# A nanobody against ribosomal protein uL24

The target was large ribosomal subunit protein uL24 from the PVC group of bacteria.

Target sequence: MKMHVKRGDTVLVLSGADAGKTGKVLQVFPSQARAIVEGIRQVTRHLRKSQDYPKGAIIKKEAPLHVSKLKRQASAAKSVPPRPEKKAK

Starting nanobody: QVKLEESGGGSVQTGGSLRLTCAASGRTSSISATGWFRQAPGKEREFVSGIRTRSNEEGYADSVKGRFTISRDNAKNTVDLQMNSLKPEDTAIYYCAATTNPRAHFRRRDFHYWGQGTQVTVSS

Folding the sequences together gives this model.
């Protein structure tokens, strides 16, 4: 699996609800082309009362996102202007 | 193997705060999760909070959510539990626990290494 990001990199989120945010890559999943980024896609799951959690519990975590949504943050040099032409984007 | 030592316990008034620290030594790289459990007299040891080593996944019992915050410092091999807005019902011996099972779900039986416990007493 080819990954342009690795654990410890600072990345910019390119799309989705967290677009424009940056964060540190905490973990990568090469087989799924996904990564966990600190502060990105934070979710809370509620666990019902059970033998393991007699009063119930919550789990907070960052959900993995596909690495195509991430740009390794090296510097402002990622300001490559759209081409041609302002790239059609 | 893995040795755990708790610190930061003590007595505090209702509404006060304490910060517990669990220091790990030995083969700490094998730890996949660290948790805090507590046991009041006459009661079973119960889950309080847990945190994964390789992600920011963290869990809280409903009785402490919003008041307690777990955190880790991988450089120091420590896990802290910040306890705010303490109540007399939080009085217990607090135990740090660790597991090397990467599929653990913060269940008491998943934890194989335990500290000696530190007393937390909350007075009215």
């Amino acid at each position: 699996m080819k990954m342009h990001v690795k654990r410890g990199d600072t990345v910019l989120v390119l799309s989705g609800a967290d677009a424009g945010k940056t964060g540190k890559v905490l973990q990568v999943f090469p087989s799924q082309a996904r990564a966990i980024v600190e502060g990105i896609r934070q979710v809370t799951r509620h666990l019902r009362k059970s033998q393991d959690y007699p009063k119930g519990a919550i789990i907070k975590k960052e959900a993995p996102l596909h690495v195509s949504k991430l740009k390794r943050q090296a510097s402002a040099a990622k300001s490559v202007p759209p081409r041609p032409e302002k790239k059609a984007k | 193997q893995v040795k755990l030592e708790e610190s930061g316990g003590g007595s505090v008034q209702t509404g006060g705060s304490l910060r517990l620290t669990c220091a790990a030594s030995g083969r700490t790289s094998s730890i996949s999760a660290t948790g805090w459990f507590r046991q009041a007299p006459g009661k079973e040891r119960e889950f309080v909070s847990g945190i994964r080593t390789r992600s920011n996944e963290e869990g809280y019992a409903d009785s402490v959510k919003g008041r307690f915050t777990i955190s880790r410092d991988n450089a120091k091999n420590t896990v802290d539990l910040q306890m705010n807005s303490l109540k007399p019902e939080d009085t217990a011996i607090y135990y740090c626990a660790a597991t090397t099972n990467p599929r653990a779900h913060f269940r008491r039986r998943d934890f194989h290494y335990w500290g000696q416990g530190t007393q937390v007493t909350v007075s009215s």

Residues are numbered sequentially along each chain, not by an antibody scheme, and belong to the nanobody unless assigned to the target. All structures and binding changes were computed, not measured.

The site centred on a target strand running from Ala57 to Glu62. The nanobody's Glu58, Tyr60 and Asp62 made backbone hydrogen bonds with target Lys60, Ile58 and Gly56, respectively. Side chains from CDR2, CDR3 and the framework gathered around this pairing, while framework Glu46 and Phe47 reached target Lys55 and Tyr53 in the adjoining loop.

## E58W, G59V and F106M

The first mutant combined E58W and G59V in CDR2 with F106M in CDR3. Glu58 had paired with the backbone of target Lys60, Gly59 had grazed target Ile58 and Ile59, and Phe106 had rested on the latter. The mutant looked like a worse binder than the starting design in the prediction. It could not be placed reliably on the target. Added bulk may have disturbed the strand pairing, but no single mutation could be blamed.

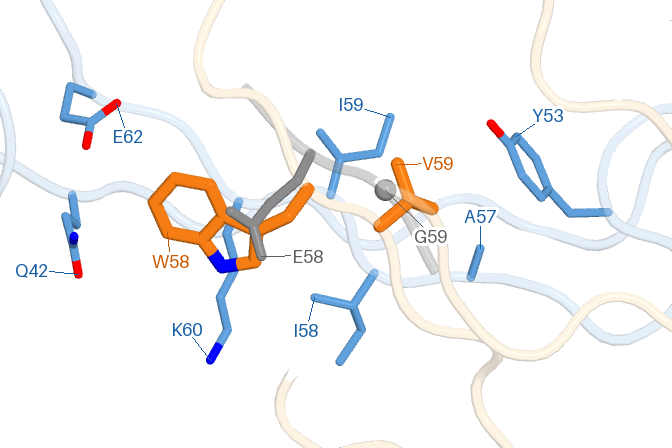
E58W and G59V near target Ile58, Ile59 and Lys60, with old side chains in gray, new ones in orange and target residues in blue. The close-ups each come from a single predicted structure, whose polar contacts are dashed; some don't hold up in repeat predictions, and the text doesn't count them.

## R54E, N56R and G59Y

R54E, N56R and G59Y all lay in CDR2. Arg54 had no steady partner and Gly59 only slight contacts, whereas Asn56 lay against target Leu26 and Glu62, hydrogen-bonding to the glutamate. Predicted affinity declined sharply. No dependable pose emerged, so crowding at positions 56 and 59 remained only one possible cause.

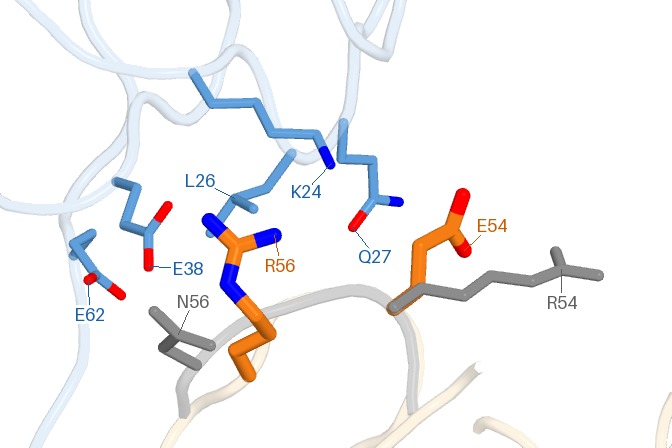
N56R and R54E, laid onto the earlier pose, near target Leu26, Glu38 and Glu62.

## E57I

E57I replaced a CDR2 glutamate that lay against target Ile59 and Lys61. The result was a large predicted loss of affinity. The binding mode became uncertain, perhaps because branched, uncharged isoleucine could not replace a flexible acid beside a lysine.

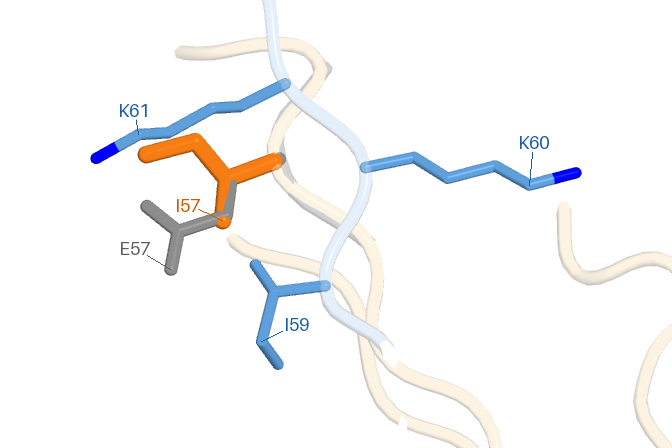
E57I, laid onto the earlier pose, beside target Ile59, Lys60 and Lys61.

## S55A, E57I and R107K

Here E57I was joined by S55A, at a CDR2 serine with no steady contact, and R107K, at a CDR3 arginine that touched target Asp52. This mutant was predicted to bind neither better nor worse than the starting design. Ala55 found no partner and Ile57 only skimmed the strand, but Lys107 formed a salt bridge with target Asp52. That bridge may have offset the cost of E57I, although a contribution from S55A could not be excluded.

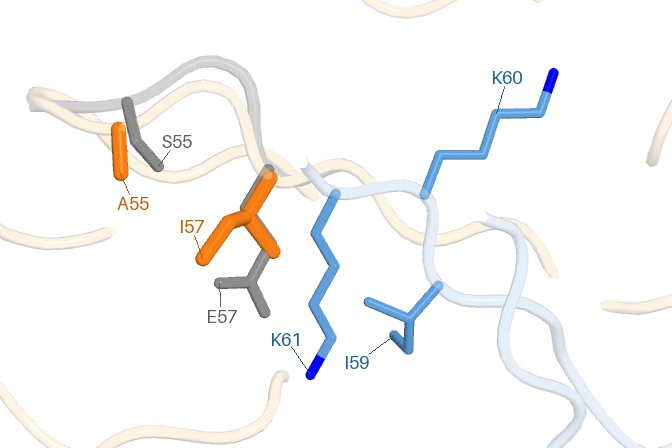
E57I and S55A with target Ile59, Lys60 and Lys61, the old binder laid onto the new pose.

## F106Y

F106Y added a hydroxyl to the CDR3 ring that rested on target Ile59. Computed affinity declined. The pose was too uncertain to show why, though a polar group can be costly to bury against an aliphatic side chain.

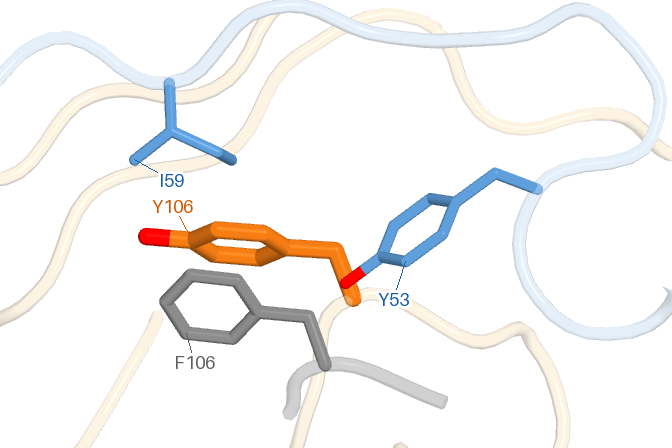
F106Y near target Tyr53 and Ile59.

## S55Y

S55Y put an aromatic ring in place of the CDR2 serine that lacked a steady contact. It brought a predicted gain in affinity, and the mutant became the best design so far. Tyr55 settled against target Ile36, and neighbouring Asn56 gained a backbone hydrogen bond with target Glu62. The larger side chain probably reached a hydrophobic surface that serine had left uncovered.

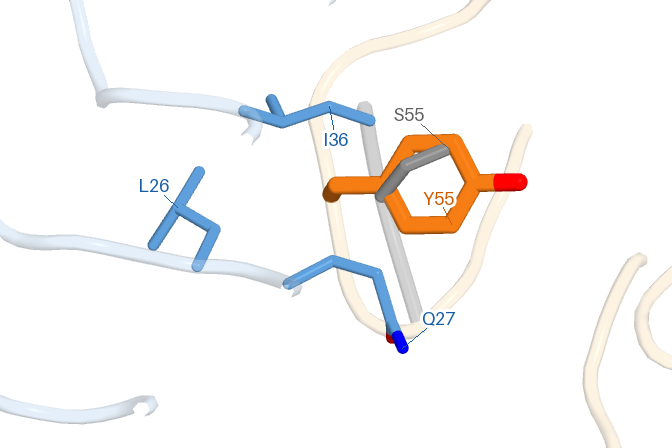
S55Y beside target Leu26, Gln27 and Ile36.

## H105F

With S55Y carried forward, H105F replaced a CDR3 histidine that had a backbone hydrogen bond to target Tyr53. As modelled, the mutant looked like a weaker binder than the best design so far. Phe105 met target Ile59, and Glu57 gained a salt bridge with target Lys61. However, Asn56 exchanged its packing and backbone bond with target Glu62 for contact with target Leu26, a change that may have outweighed the gains.

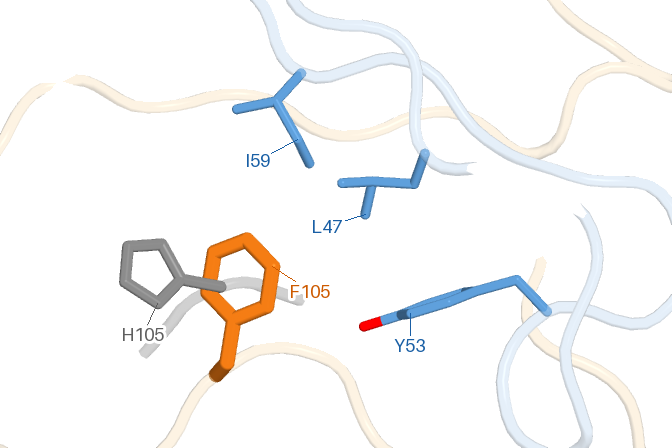
H105F among target Leu47, Tyr53 and Ile59.

## E57I on the S55Y design

E57I again removed the glutamate lying against target Ile59 and Lys61, now with Tyr55 present. Expected affinity fell. Ile57 kept only the contact with target Lys61, and Asn56 lost its backbone bond to target Glu62, suggesting that glutamate helped to seat CDR2 along the strand.

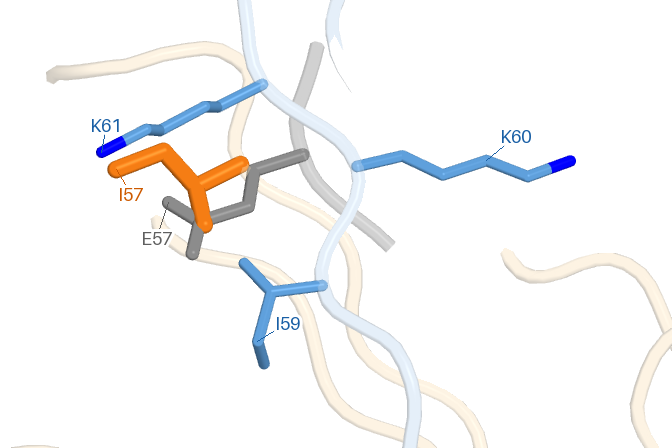
E57I beside target Ile59, Lys60 and Lys61.

## E57D

E57D kept the charge next to target Ile59 and Lys61 but shortened the side chain by one methylene. A large loss of affinity was predicted. The nanobody had no well-defined placement. Charge alone appeared insufficient here, and glutamate's reach probably mattered as well.

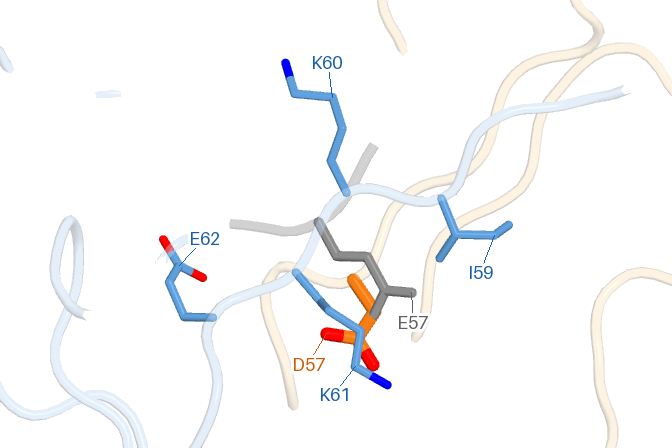
E57D along the target strand from Ile59 to Glu62.

## R109K

R109K altered a CDR3 arginine that formed a salt bridge with target Asp52. In the prediction, the mutant bound about as well as the best design so far, and it was not retained. Lys109 only brushed the aspartate, so the bridge seemed to have contributed little.

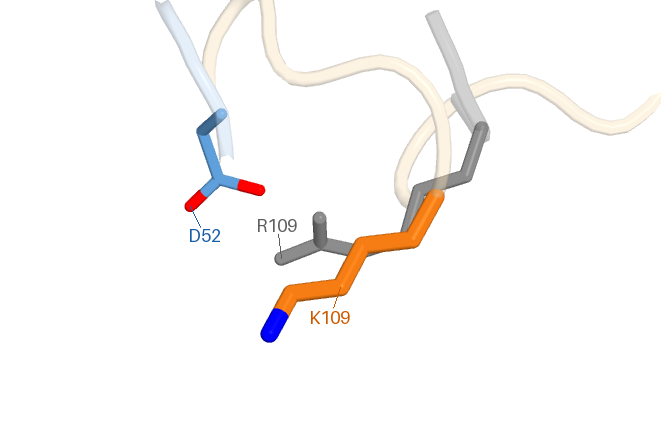
R109K near target Asp52.

## R54K

R54K exchanged one cation for another in CDR2, where Arg54 sat near the like charge of target Arg7. Predicted affinity held steady, and the mutation was set aside. Lys54 made glancing contact with target Leu26 and Gln27, and presumably preserved any electrostatic penalty.

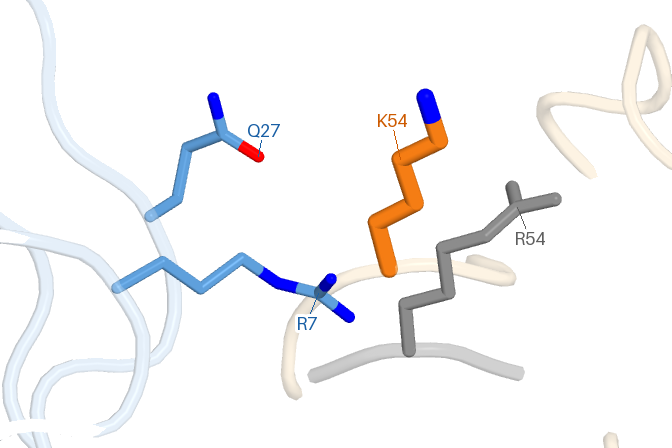
R54K near target Arg7 and Gln27.

## Y55E

Y55E substituted an acid for the tyrosine resting on target Ile36. The computed outcome was a steep loss of affinity. Glu55 made no lasting contact and Asn56 lost its backbone bond to target Glu62, although Asp62 gained a hydrogen bond to target His46. A carboxylate was probably a poor match for the nonpolar surface that the ring had covered.

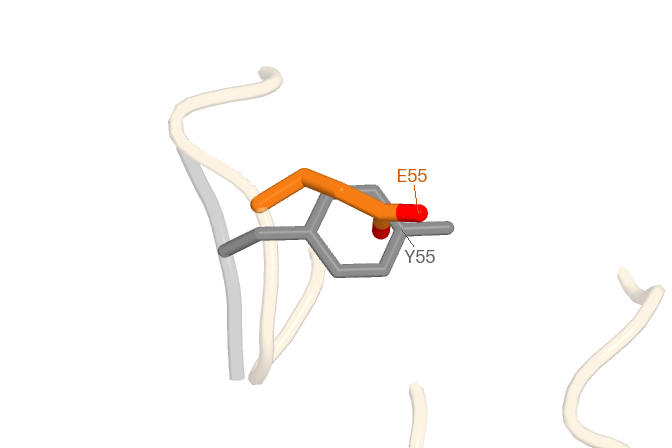
Y55E, the old binder laid onto the new pose, with no target residue close enough to be drawn.

## R54Y

R54Y replaced the arginine near target Arg7 with a neutral aromatic residue. The mutant was predicted to be a better binder and became the best design so far, carrying R54Y and S55Y. Tyr54 did little more than graze target Leu26. Relief of charge repulsion was therefore a likelier explanation than new packing, consistent with lysine having made no difference.

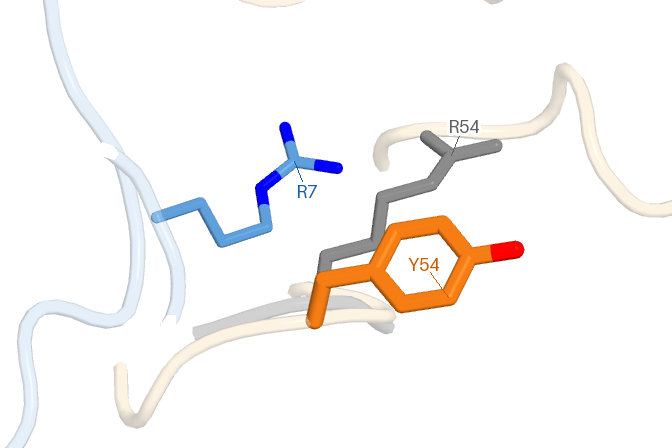
R54Y near target Arg7.

## H105F on the R54Y, S55Y design

H105F was repeated in this background, where His105 lightly touched target Tyr53. Modelled affinity declined. Phe105 found no steady partner, so the mutation apparently introduced a hydrophobic ring without burying it against the target.

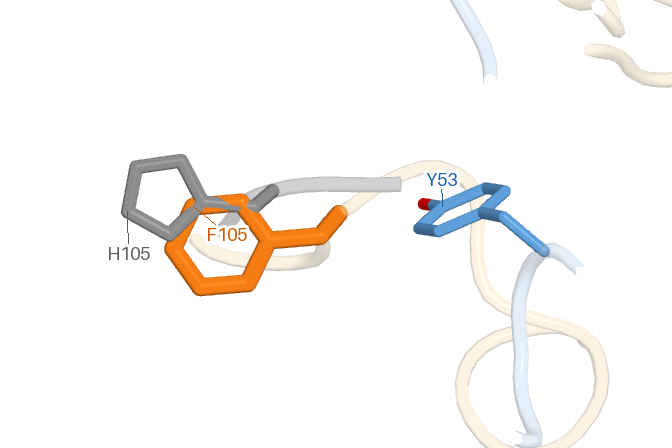
H105F near target Tyr53.

## E57D on the R54Y, S55Y design

E57D was also repeated, shortening the glutamate that still lay on target Ile59 and Lys61. It gave a large predicted affinity loss. Asp57 kept both partners, so its own contacts did not explain the result. Tyr55, however, lost its hold on target Leu26 and Gln27, hinting that the shorter side chain had shifted the loop.

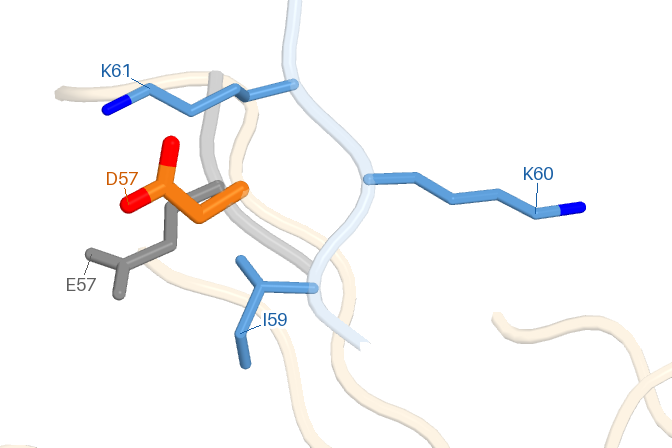
E57D beside target Ile59, Lys60 and Lys61, the old binder laid onto the new pose.

## Y55N

Y55N placed a small amide where tyrosine covered target Leu26, Gln27 and Ile36. The mutant looked like a far worse binder than the best design so far in the prediction. No reliable pose was found, but the result agreed with Y55E in suggesting that this patch favored a more hydrophobic partner.

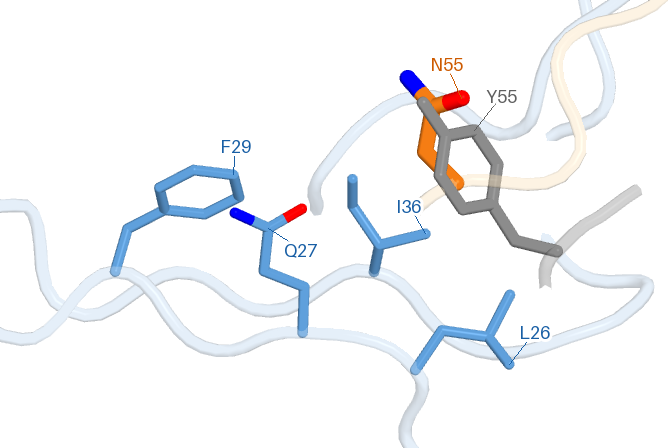
Y55N beside target Leu26, Gln27, Phe29 and Ile36.

## A33V, Y55V and H105F

A33V, Y55V and H105F changed one residue in each CDR. Ala33 had no steady target contact, Tyr55 covered target Leu26, Gln27 and Ile36, and His105 skimmed target Tyr53. Predicted affinity improved greatly, and all three mutations were kept.

Val33 still had no steady contact, Val55 lay against target Gln27 and Ile36, and Phe105 now engaged both Leu47 and Ile59 of the target. Asn56 gained a hydrogen bond to target Glu38. In the framework, Arg38 no longer sat near the like charge of target Lys55, Glu46 lost its salt bridge to that lysine, and Phe47 left target Ala57. Since H105F alone had twice lowered predicted affinity, one or both valines may have let the nanobody settle so that the ring fitted. The individual contributions were not separated.

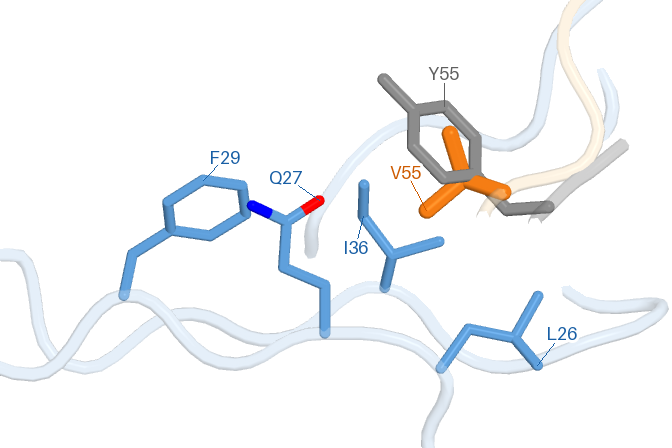
Y55V beside target Leu26, Gln27, Phe29 and Ile36.

## The resulting design

The best design overall carried A33V, R54Y, S55V and H105F relative to the start. It was predicted to bind far better than the starting nanobody, with a confidently modelled interface.

Final sequence: QVKLEESGGGSVQTGGSLRLTCAASGRTSSISVTGWFRQAPGKEREFVSGIRTYVNEEGYADSVKGRFTISRDNAKNTVDLQMNSLKPEDTAIYYCAATTNPRAFFRRRDFHYWGQGTQVTVSS

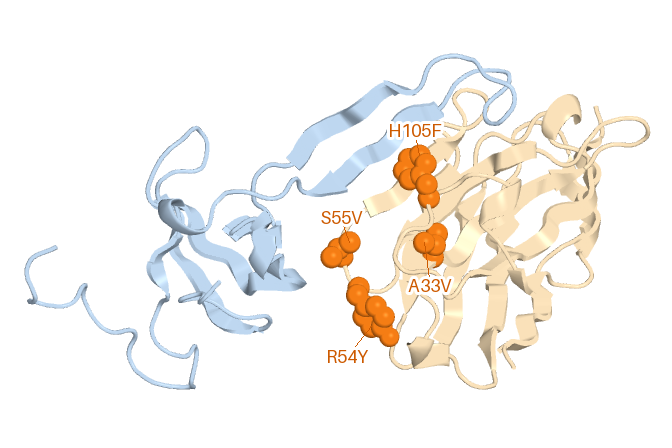
The final complex, with the target in pale blue, the binder in pale orange and the side chains that differ from the start as orange spheres.

## What the target asks of a binder

The predictions favored a binder that followed the target's strand backbone, with Asn56, Glu58, Tyr60 and Asp62 bonding to target Glu62, Lys60, Ile58 and Gly56, respectively. Within that stretch, position 57 did best as glutamate, lying across target Ile59 and Lys61.

Hydrophobic contacts flanked the pairing. Position 55 favored nonpolar surface against target Ile36, supplied by tyrosine or, in the final combination, valine. Position 106 favored phenylalanine on target Ile59, while phenylalanine at 105 was favored only alongside A33V and Y55V. At the rim, neutral tyrosine at 54 was preferred to a cation near target Arg7. Arg107 bridged to target Asp52 in the final design, whereas the bridge from Arg109 had seemed dispensable.

The predictions argued against aspartate or isoleucine at 57, glutamate or asparagine at 55, and tyrosine at 106. Both mutants that enlarged Gly59 also fared poorly, although each carried other mutations that may have been responsible.